# A nanobody against an Acidobacteriota periplasmic heavy metal sensor

The starting design was a 114-residue nanobody (VHH) that lay against the helices of a periplasmic heavy metal sensor from an Acidobacteriota bacterium. All structures and binding effects here were computed, not measured, and may be mistaken.

Target sequence, possibly one domain of the protein: MPAPRKGAPVLRPNRASQPADDFAGLKFTNDQKAEIDQIHQDMKSRMDAVAKDEKLTSEQRDAMLDGYRRMERNQVFKLLTPEQQREVRARIRAQRVAKQEAQKKLSPPR

Starting design, numbered sequentially rather than by an antibody scheme: QVQLVETGGGLVQPGGSLRLSCTASGFTFGIDDATWYRQAPGKQRELVAVIYGRRGRTNYTDSVRGRFTISRDNTKNMVYLQMNSLKPEDTAVYYCNVDDAISWGQGTQVTVSS

Backbone model:
């Protein structure tokens, strides 16, 4: 289960603007589905604990949640076949190029 | 296509220090967000430290707060983890990850033993 970001959009330049479906359209084997479910369950447990941690500021909580979402994504990627990995890498590369081109058109290089 | 290489691990005694480095290659934007993780034998990988935002704000898990410091150097596309007052429970393989990097590096082994 994905852990939604809490509250209004954050100003942090992180994964919040990245498509949530890096794995969309991939056909998973039953073994992959089972392992992906375990990863999601573990990450949900960890993210729930962070969301409840009253010692963290809202910004700190969001940053820790993004760290767990990154871990979740990368653990799933590790389970993919080489062909599936090539597809996902190509999507990420295309997204990076499109983002770079959009930045050049809207503002000068920083 | 971002590639991550973690270095700086080793064997140290309790109370010692190590500085881990993470080199991110194939990355053209500088690092906005980075995270260190670790995985002890037989355990699930866990989050250790985060650095985020343009100001480089940081946070840590309770087990390392006050002992570890995450930092970055965007002129070199590097992320660091300074680890002080090391304890046997810090023994693990340490991994970094940055922004939209989709895979893991090999990690670097830290062993804290008397």
């Amino acid at each position: 289960m994905p852990a939604p970001r809490k509250g209004a959009p954050v100003l942090r330049p992180n994964r919040a603007s990245q498509p949530a479906d890096d794995f969309a359209g991939l056909k998973f084997t039953n073994d992959q589905k089972a392992e992906i479910d375990q990863i999601h369950q573990d990450m949900k447990s960890r993210m729930d604990a962070v969301a409840k941690d009253e010692k963290l500021t809202s910004e700190q909580r969001d940053a820790m949640l993004d760290g767990y979402r990154r871990m979740e994504r990368n653990q799933v990627f590790k389970l993919l076949t080489p062909e599936q990995q090539r597809e996902v890498r190509a999507r990420i590369r295309a997204q990076r190029v499109a983002k770079q081109e959009a930045q050049k058109k809207l503002s000068p290089p920083r | 296509q971002v590639q991550l290489v973690e270095t700086g691990g080793g064997l140290v005694q309790p109370g010692g220090s190590l500085r881990l480095s993470c080199t991110a290659s194939g990355f053209t934007f500088g690092i906005d967000d980075a995270t260190w993780y670790r995985q002890a034998p037989g355990k699930q990988r866990e989050l250790v430290a985060v650095i985020y935002g343009r100001r480089g704000r940081t946070n840590y898990t309770d087990s390392v707060r006050g002992r570890f410091t995450i930092s970055r150097d965007n002129t070199k596309n590097m992320v660091y983890l300074q680890m002080n007052s090391l304890k046997p429970e810090d023994t693990a393989v340490y991994y970094c990850n940055v922004d939209d990097a989709i895979s893991w590096g090999q990690g670097t082994q830290v062993t804290v033993s008397s």

The binder's framework residues Tyr37, Leu47 and Trp104 covered the target's Met64, Gly67, Tyr68, Met71 and Asn74. On one side, CDR2 met the target between Glu59 and Met64. On the other, CDR3 reached target Arg70, Arg73, Asn74, Phe77, Ile92 and Arg96, and CDR1 touched Arg96 and Gln100. This was the first working design, the best so far, on which mutants were built and against which they were compared.

## Tyr52Ser

Binder Tyr52, in CDR2, rested on target Ala63. Replacing it with serine was predicted to weaken binding. Ser52 made no lasting contact, probably being too short to reach the helix, and binder Asn97, Ser103 and Trp104 each lost an interaction.

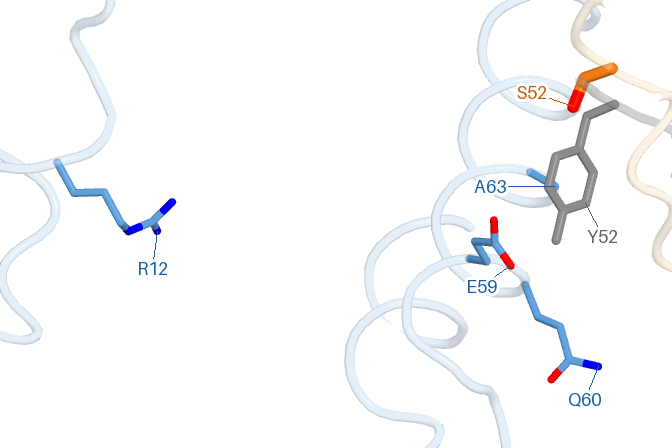
Tyr52Ser near target Glu59, Gln60 and Ala63, with the old side chain gray, the new one orange and target residues blue. In every panel, a dashed line is a polar contact in that particular model; a bond that most other predictions lack is treated as absent in the text.

## Asp32Gln

Binder Asp32, in CDR1, had no persistent contact with the target. The glutamine mutant scored far below the working design. It could not be placed reliably on the target, and the contacts offered no explanation.

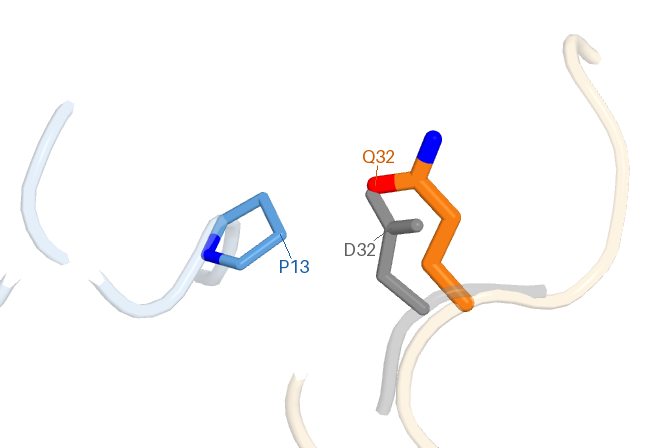
Asp32Gln overlaid on the working design's pose, near target Pro13.

## Asp32Phe/Arg57His/Ala101Asn

This mutant changed binder Asp32 along with Arg57, which formed a salt bridge to target Glu59, and Ala101, whose backbone hydrogen-bonded to target Arg73 and Asn74. Predicted binding was greatly reduced. No dependable pose emerged. Losing Asp32 may have been enough, but the three effects could not be separated.

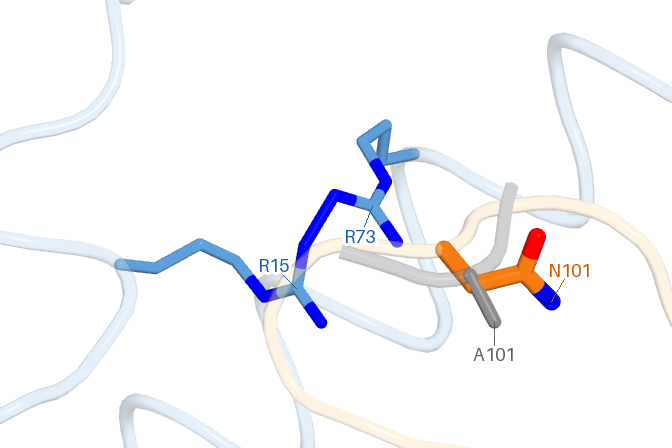
Ala101Asn overlaid on the working design's pose, near target Arg15 and Arg73.

## Asp100Glu

Binder Asp100, in CDR3, formed a salt bridge with target Arg96. With the longer glutamate, predicted binding was essentially unchanged. Glu100 only grazed target Ile92 and Arg96, suggesting that the bridge contributed little.

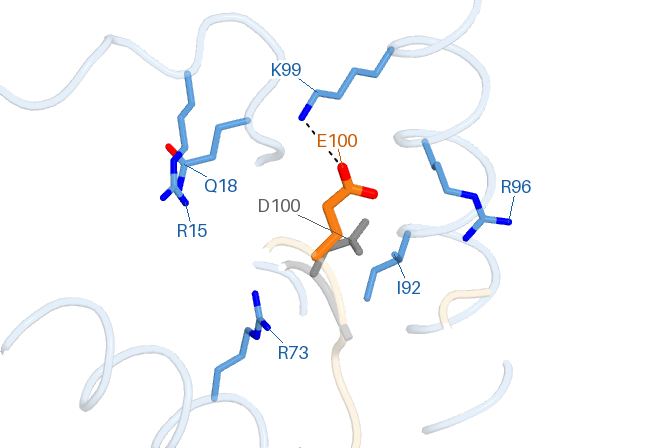
Asp100Glu with target Ile92, Arg96 and Lys99.

## Asp99Tyr

Binder Asp99, also in CDR3, hydrogen-bonded through its backbone to target Arg70. The predicted effect of tyrosine was about neutral. Tyr99 brushed target Arg70 and Arg96, and binder Asn97 lost its hydrogen bond to target Asn74. The ring apparently found no snug site.

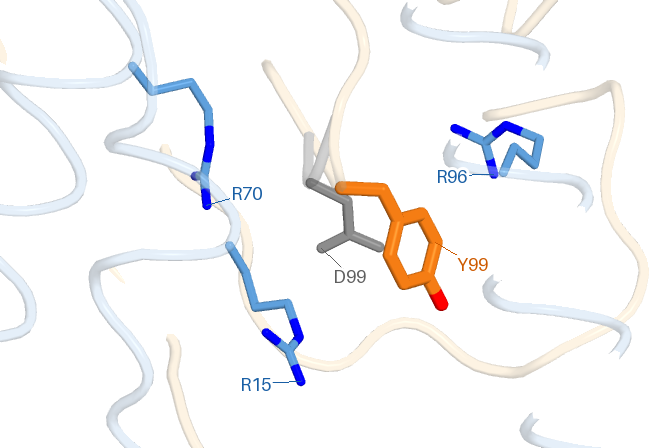
Asp99Tyr with target Arg15, Arg70 and Arg96.

## Asp100Leu

Leucine removed the charge that paired binder Asp100 with target Arg96. The mutant scored about level with the working design. Leu100 lay against target Gln95, Arg96 and Lys99, while binder Asp99 gained a salt bridge to that lysine. These contacts with long side chains may have offset the lost pair.

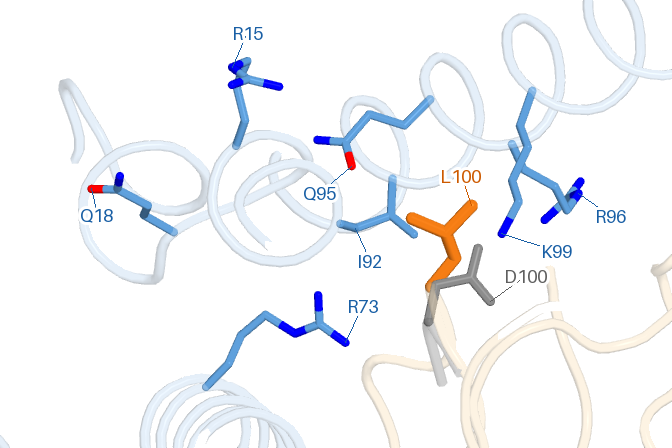
Asp100Leu with target Gln95, Arg96 and Lys99.

## Asn59Asp

Binder Asn59, in CDR2, sat against target Gln60 and Met64. Aspartate, similar in shape but negatively charged, was predicted to strengthen binding, and this mutant became the working design.

Asp59 kept the same partners, so its own contacts did not explain the gain. Elsewhere, binder Val50 reached target Ala63, and binder Asp33 paired with target Arg15 while lying near the like-charged target Asp66. Added negative charge may have suited this arginine-rich target, or the binder may have settled slightly differently.

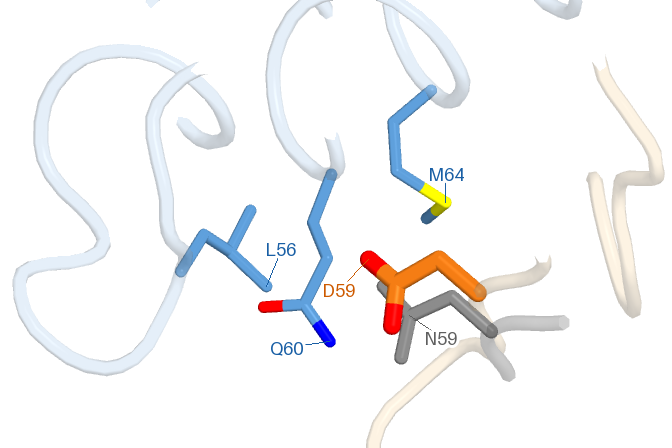
Asn59Asp with target Leu56, Gln60 and Met64.

## Tyr52Phe

Binder Tyr52 now contacted target Arg15, Ala63 and Asp66. Removing its hydroxyl gave a predicted loss. Phe52 only skimmed Asp66, binder Val50 left target Met64, and binder Ala101 lost its backbone bond to target Asn74. The polar tip may have helped seat the ring among charged neighbors.

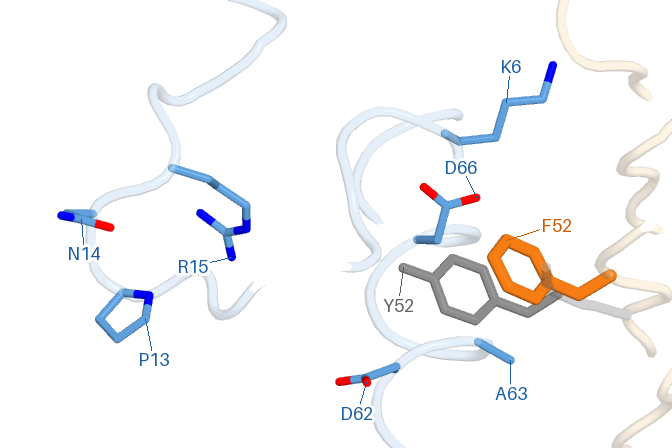
Tyr52Phe with target Arg15, Ala63 and Asp66.

## Asp32Tyr

In the working design, binder Asp32 made only glancing contact with target Arg15 and Lys99. Tyrosine was predicted to weaken binding sharply. The pose became uncertain, as it had with glutamine, hinting that the aspartate's charge or small size mattered.

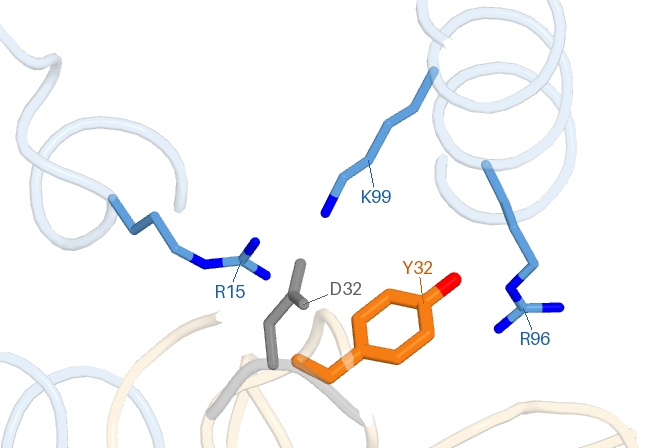
Asp32Tyr overlaid on the working design's pose, near target Arg15, Arg96 and Lys99.

## Phe29Gly

Binder Phe29, in CDR1, leaned on target Gln100 and Gln103. The glycine mutant scored below the working design. Gly29 held no contact, and the interface shifted, with binder Asp33 losing a salt bridge to target Arg70 and binder Asp59 leaving target Met64. The ring probably anchored this edge, and glycine may also have loosened the loop.

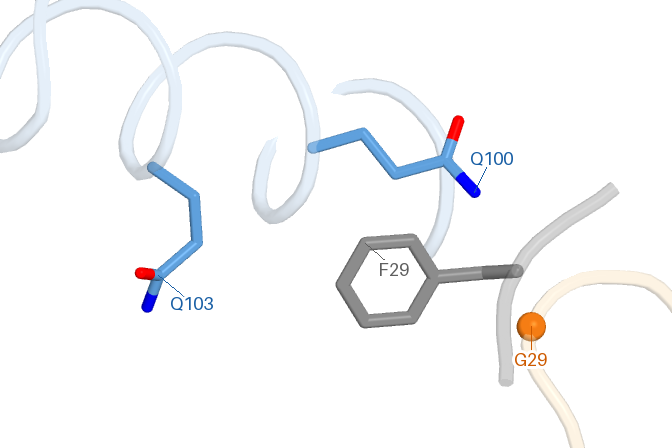
Phe29Gly with target Gln100 and Gln103.

## Asp32Ser

Serine offered a small, uncharged replacement for binder Asp32, on the fringe of target Arg15 and Lys99. The predicted effect was strongly negative. Again no trustworthy pose was found, so bulk alone could not account for the losses here. The carboxylate may have shaped CDR1 or attracted the target's basic residues from a distance.

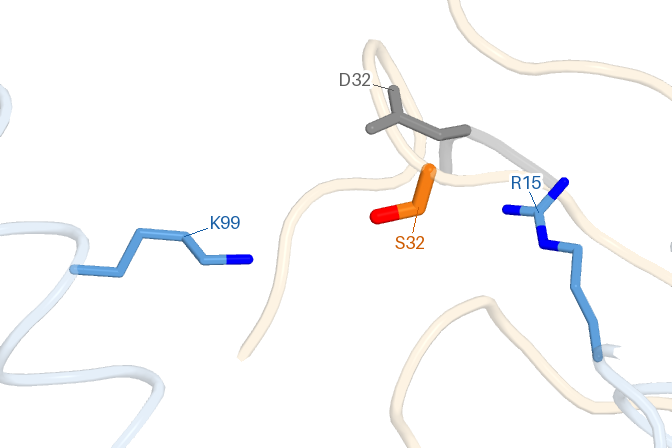
Asp32Ser with target Arg15 and Lys99.

## Asp33Phe

Binder Asp33, in CDR1, formed salt bridges with target Arg15 and Arg70 but sat close to target Asp66. With phenylalanine, predicted binding was improved, and the mutation joined Asn59Asp in the working design.

Phe33 lay across target Ala63, Asp66, Gly67 and Arg70. Small alanine and glycine residues leave room on a helix for a flat ring, and this packing, together with relief of charge repulsion, plausibly outweighed the lost bridges. Binder Tyr52 shifted from target Asp66 toward Glu59.

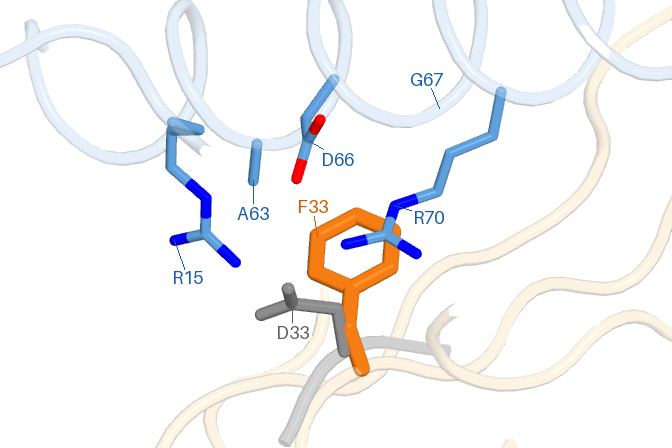
Asp33Phe with target Ala63, Asp66, Gly67 and Arg70.

## Tyr52Asp/Ile102Tyr/Ser103His

Binder Tyr52 touched target Glu59 and Ala63. In CDR3, Ile102 nestled among target Arg73, Phe77, Arg89 and Ile92, and Ser103 touched Phe77. Changing all three produced a predicted loss.

Asp52 had no stable partner, and His103 lay on target Arg89. Tyr102 made broad contact, including a hydrogen bond to target Asp22, but binder Tyr37, Asp99 and Ala101 lost hydrogen bonds to target Gly67, Arg70 and Arg73, respectively. The larger side chains may have displaced the binder, though no one mutation could be blamed.

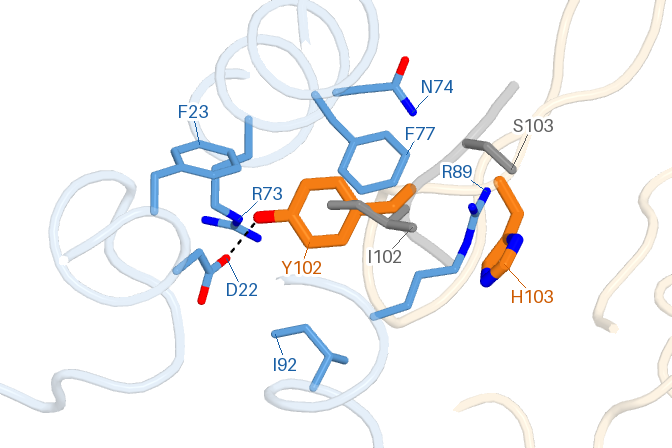
Ile102Tyr and Ser103His with target Asp22, Phe77, Arg89 and Ile92.

## Arg57Val

Binder Arg57, in CDR2, lay along target Glu59 and formed a salt bridge with it. Valine reduced predicted binding. It still touched Glu59 but could not pair with its charge, and binder Tyr52 lost contact with the same residue. With Tyr52 present, arginine seemed to help hold this edge.

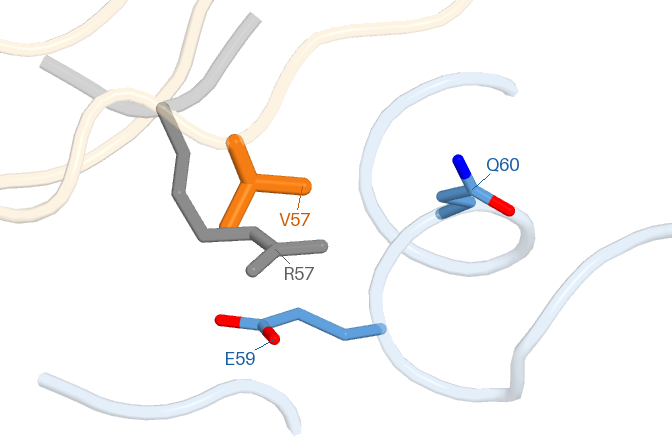
Arg57Val with target Glu59 and Gln60.

## Phe29Gly in the Phe33 background

Binder Phe29 now rested on target Gln100 alone. Glycine was predicted to weaken binding in this setting too. That contact vanished while the rest of the interface held, supporting a direct contribution from the ring.

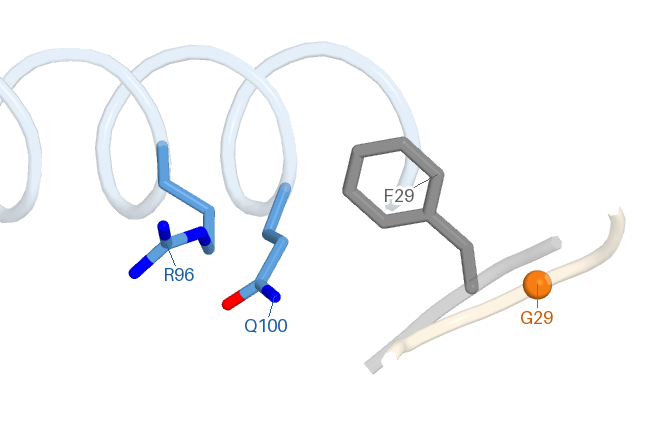
Phe29Gly with target Arg96 and Gln100.

## Gly26Asn

Binder Gly26, in CDR1, stood clear of the target. Asparagine left predicted binding about the same. It also made no regular contact, presumably lying too far from the interface to matter.

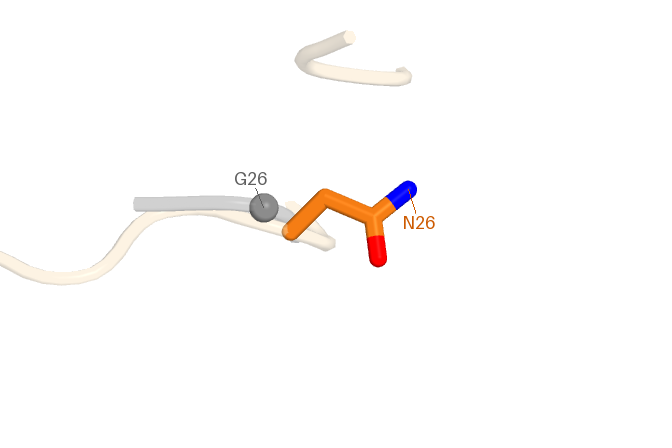
Gly26Asn, with no target residue near enough to draw.

## Ser103Tyr

Binder Ser103 lay against target Phe77 at the end of CDR3. The tyrosine mutant scored far below the working design. It yielded no reliable pose, perhaps because the space beside Phe77 was too tight for another ring.

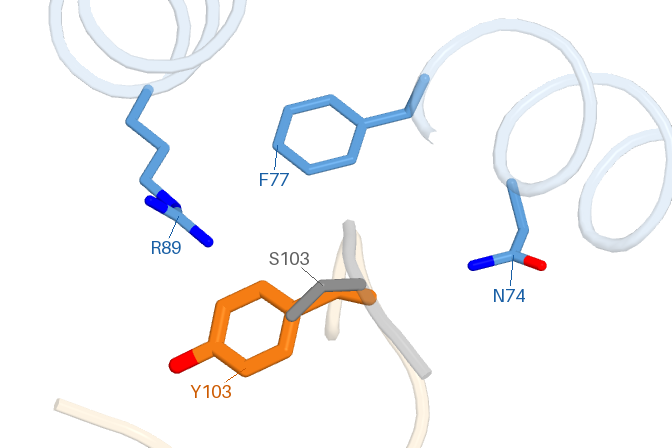
Ser103Tyr with target Asn74, Phe77 and Arg89.

## Tyr52Asn/Arg57Val/Ser103Gly

This mutant shortened three binder side chains: Tyr52 on target Glu59 and Ala63, Arg57 paired with Glu59, and Ser103 on target Phe77. The combination was predicted to strengthen binding and became the working design.

Asn52 just reached target Ala63, Val57 rested on target Glu59 and Gln60, and the Gly103 backbone hydrogen-bonded to target Asn74. Binder Val50 regained target Ala63 and binder Asn97 bonded to target Arg70, while binder Ala101 lost its bond to Asn74 and Phe33 left target Asp66.

Smaller residues may have let both loops settle closer. Arg57Val alone had been a predicted loss, so the other mutations either outweighed it or changed its effect, and neither was tested singly. Tyr52 and the Arg57 salt bridge were evidently dispensable in this combination.

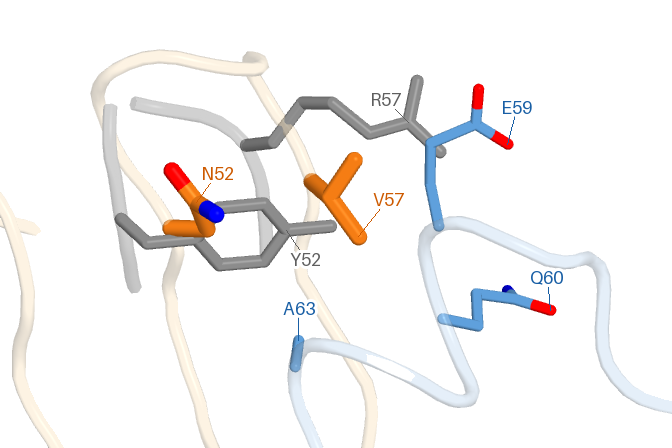
Arg57Val and Tyr52Asn with target Glu59, Gln60 and Ala63.

## The final design

The best design overall was Asp33Phe/Tyr52Asn/Arg57Val/Asn59Asp/Ser103Gly. It scored far above the starting design, and its interface was predicted with confidence.

Final sequence: QVQLVETGGGLVQPGGSLRLSCTASGFTFGIDFATWYRQAPGKQRELVAVINGRRGVTDYTDSVRGRFTISRDNTKNMVYLQMNSLKPEDTAVYYCNVDDAIGWGQGTQVTVSS

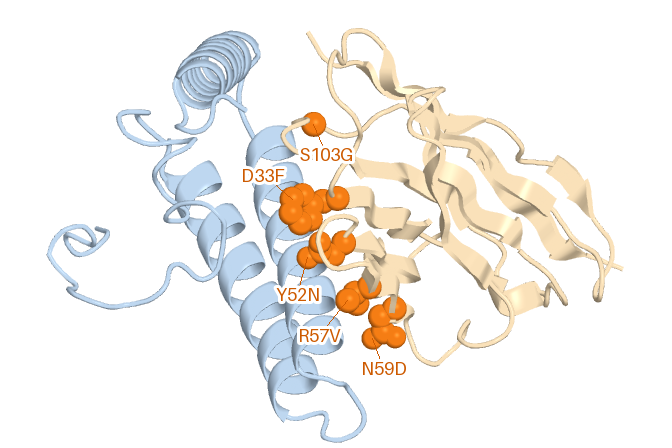
The final complex, with the target pale blue, the binder pale orange and the side chains that differ from the start as orange spheres.

## What the predictions favored for this target

The modelled interface centered on the target helix from Glu59 to Lys78. Binder Tyr37, Leu47, Val50 and Trp104 supplied aromatic and nonpolar cover for its Ala63, Met64, Gly67, Tyr68 and Met71, although these binder positions were never varied. Binder Ile102 filled the site by target Phe77 and Ile92, and CDR3 hydrogen-bonded to target Arg70 and Asn74.

On the binder, the predictions favored phenylalanine at 29 against target Gln100, phenylalanine at 33 against target Arg70, and aspartate at 32 and 59. Position 103 appeared to need a small residue. Asn52 and Val57 were favored together with Gly103, whereas single replacements of Tyr52 or Arg57 lowered predicted binding. Positions 26, 99 and 100 tolerated the substitutions tried.

The changes to avoid were replacing binder Asp32 despite its sparse contacts, removing the ring at 29, and adding bulk at 103. An acidic side chain near target Asp66 also appeared less favorable than an aromatic one, even when it formed salt bridges.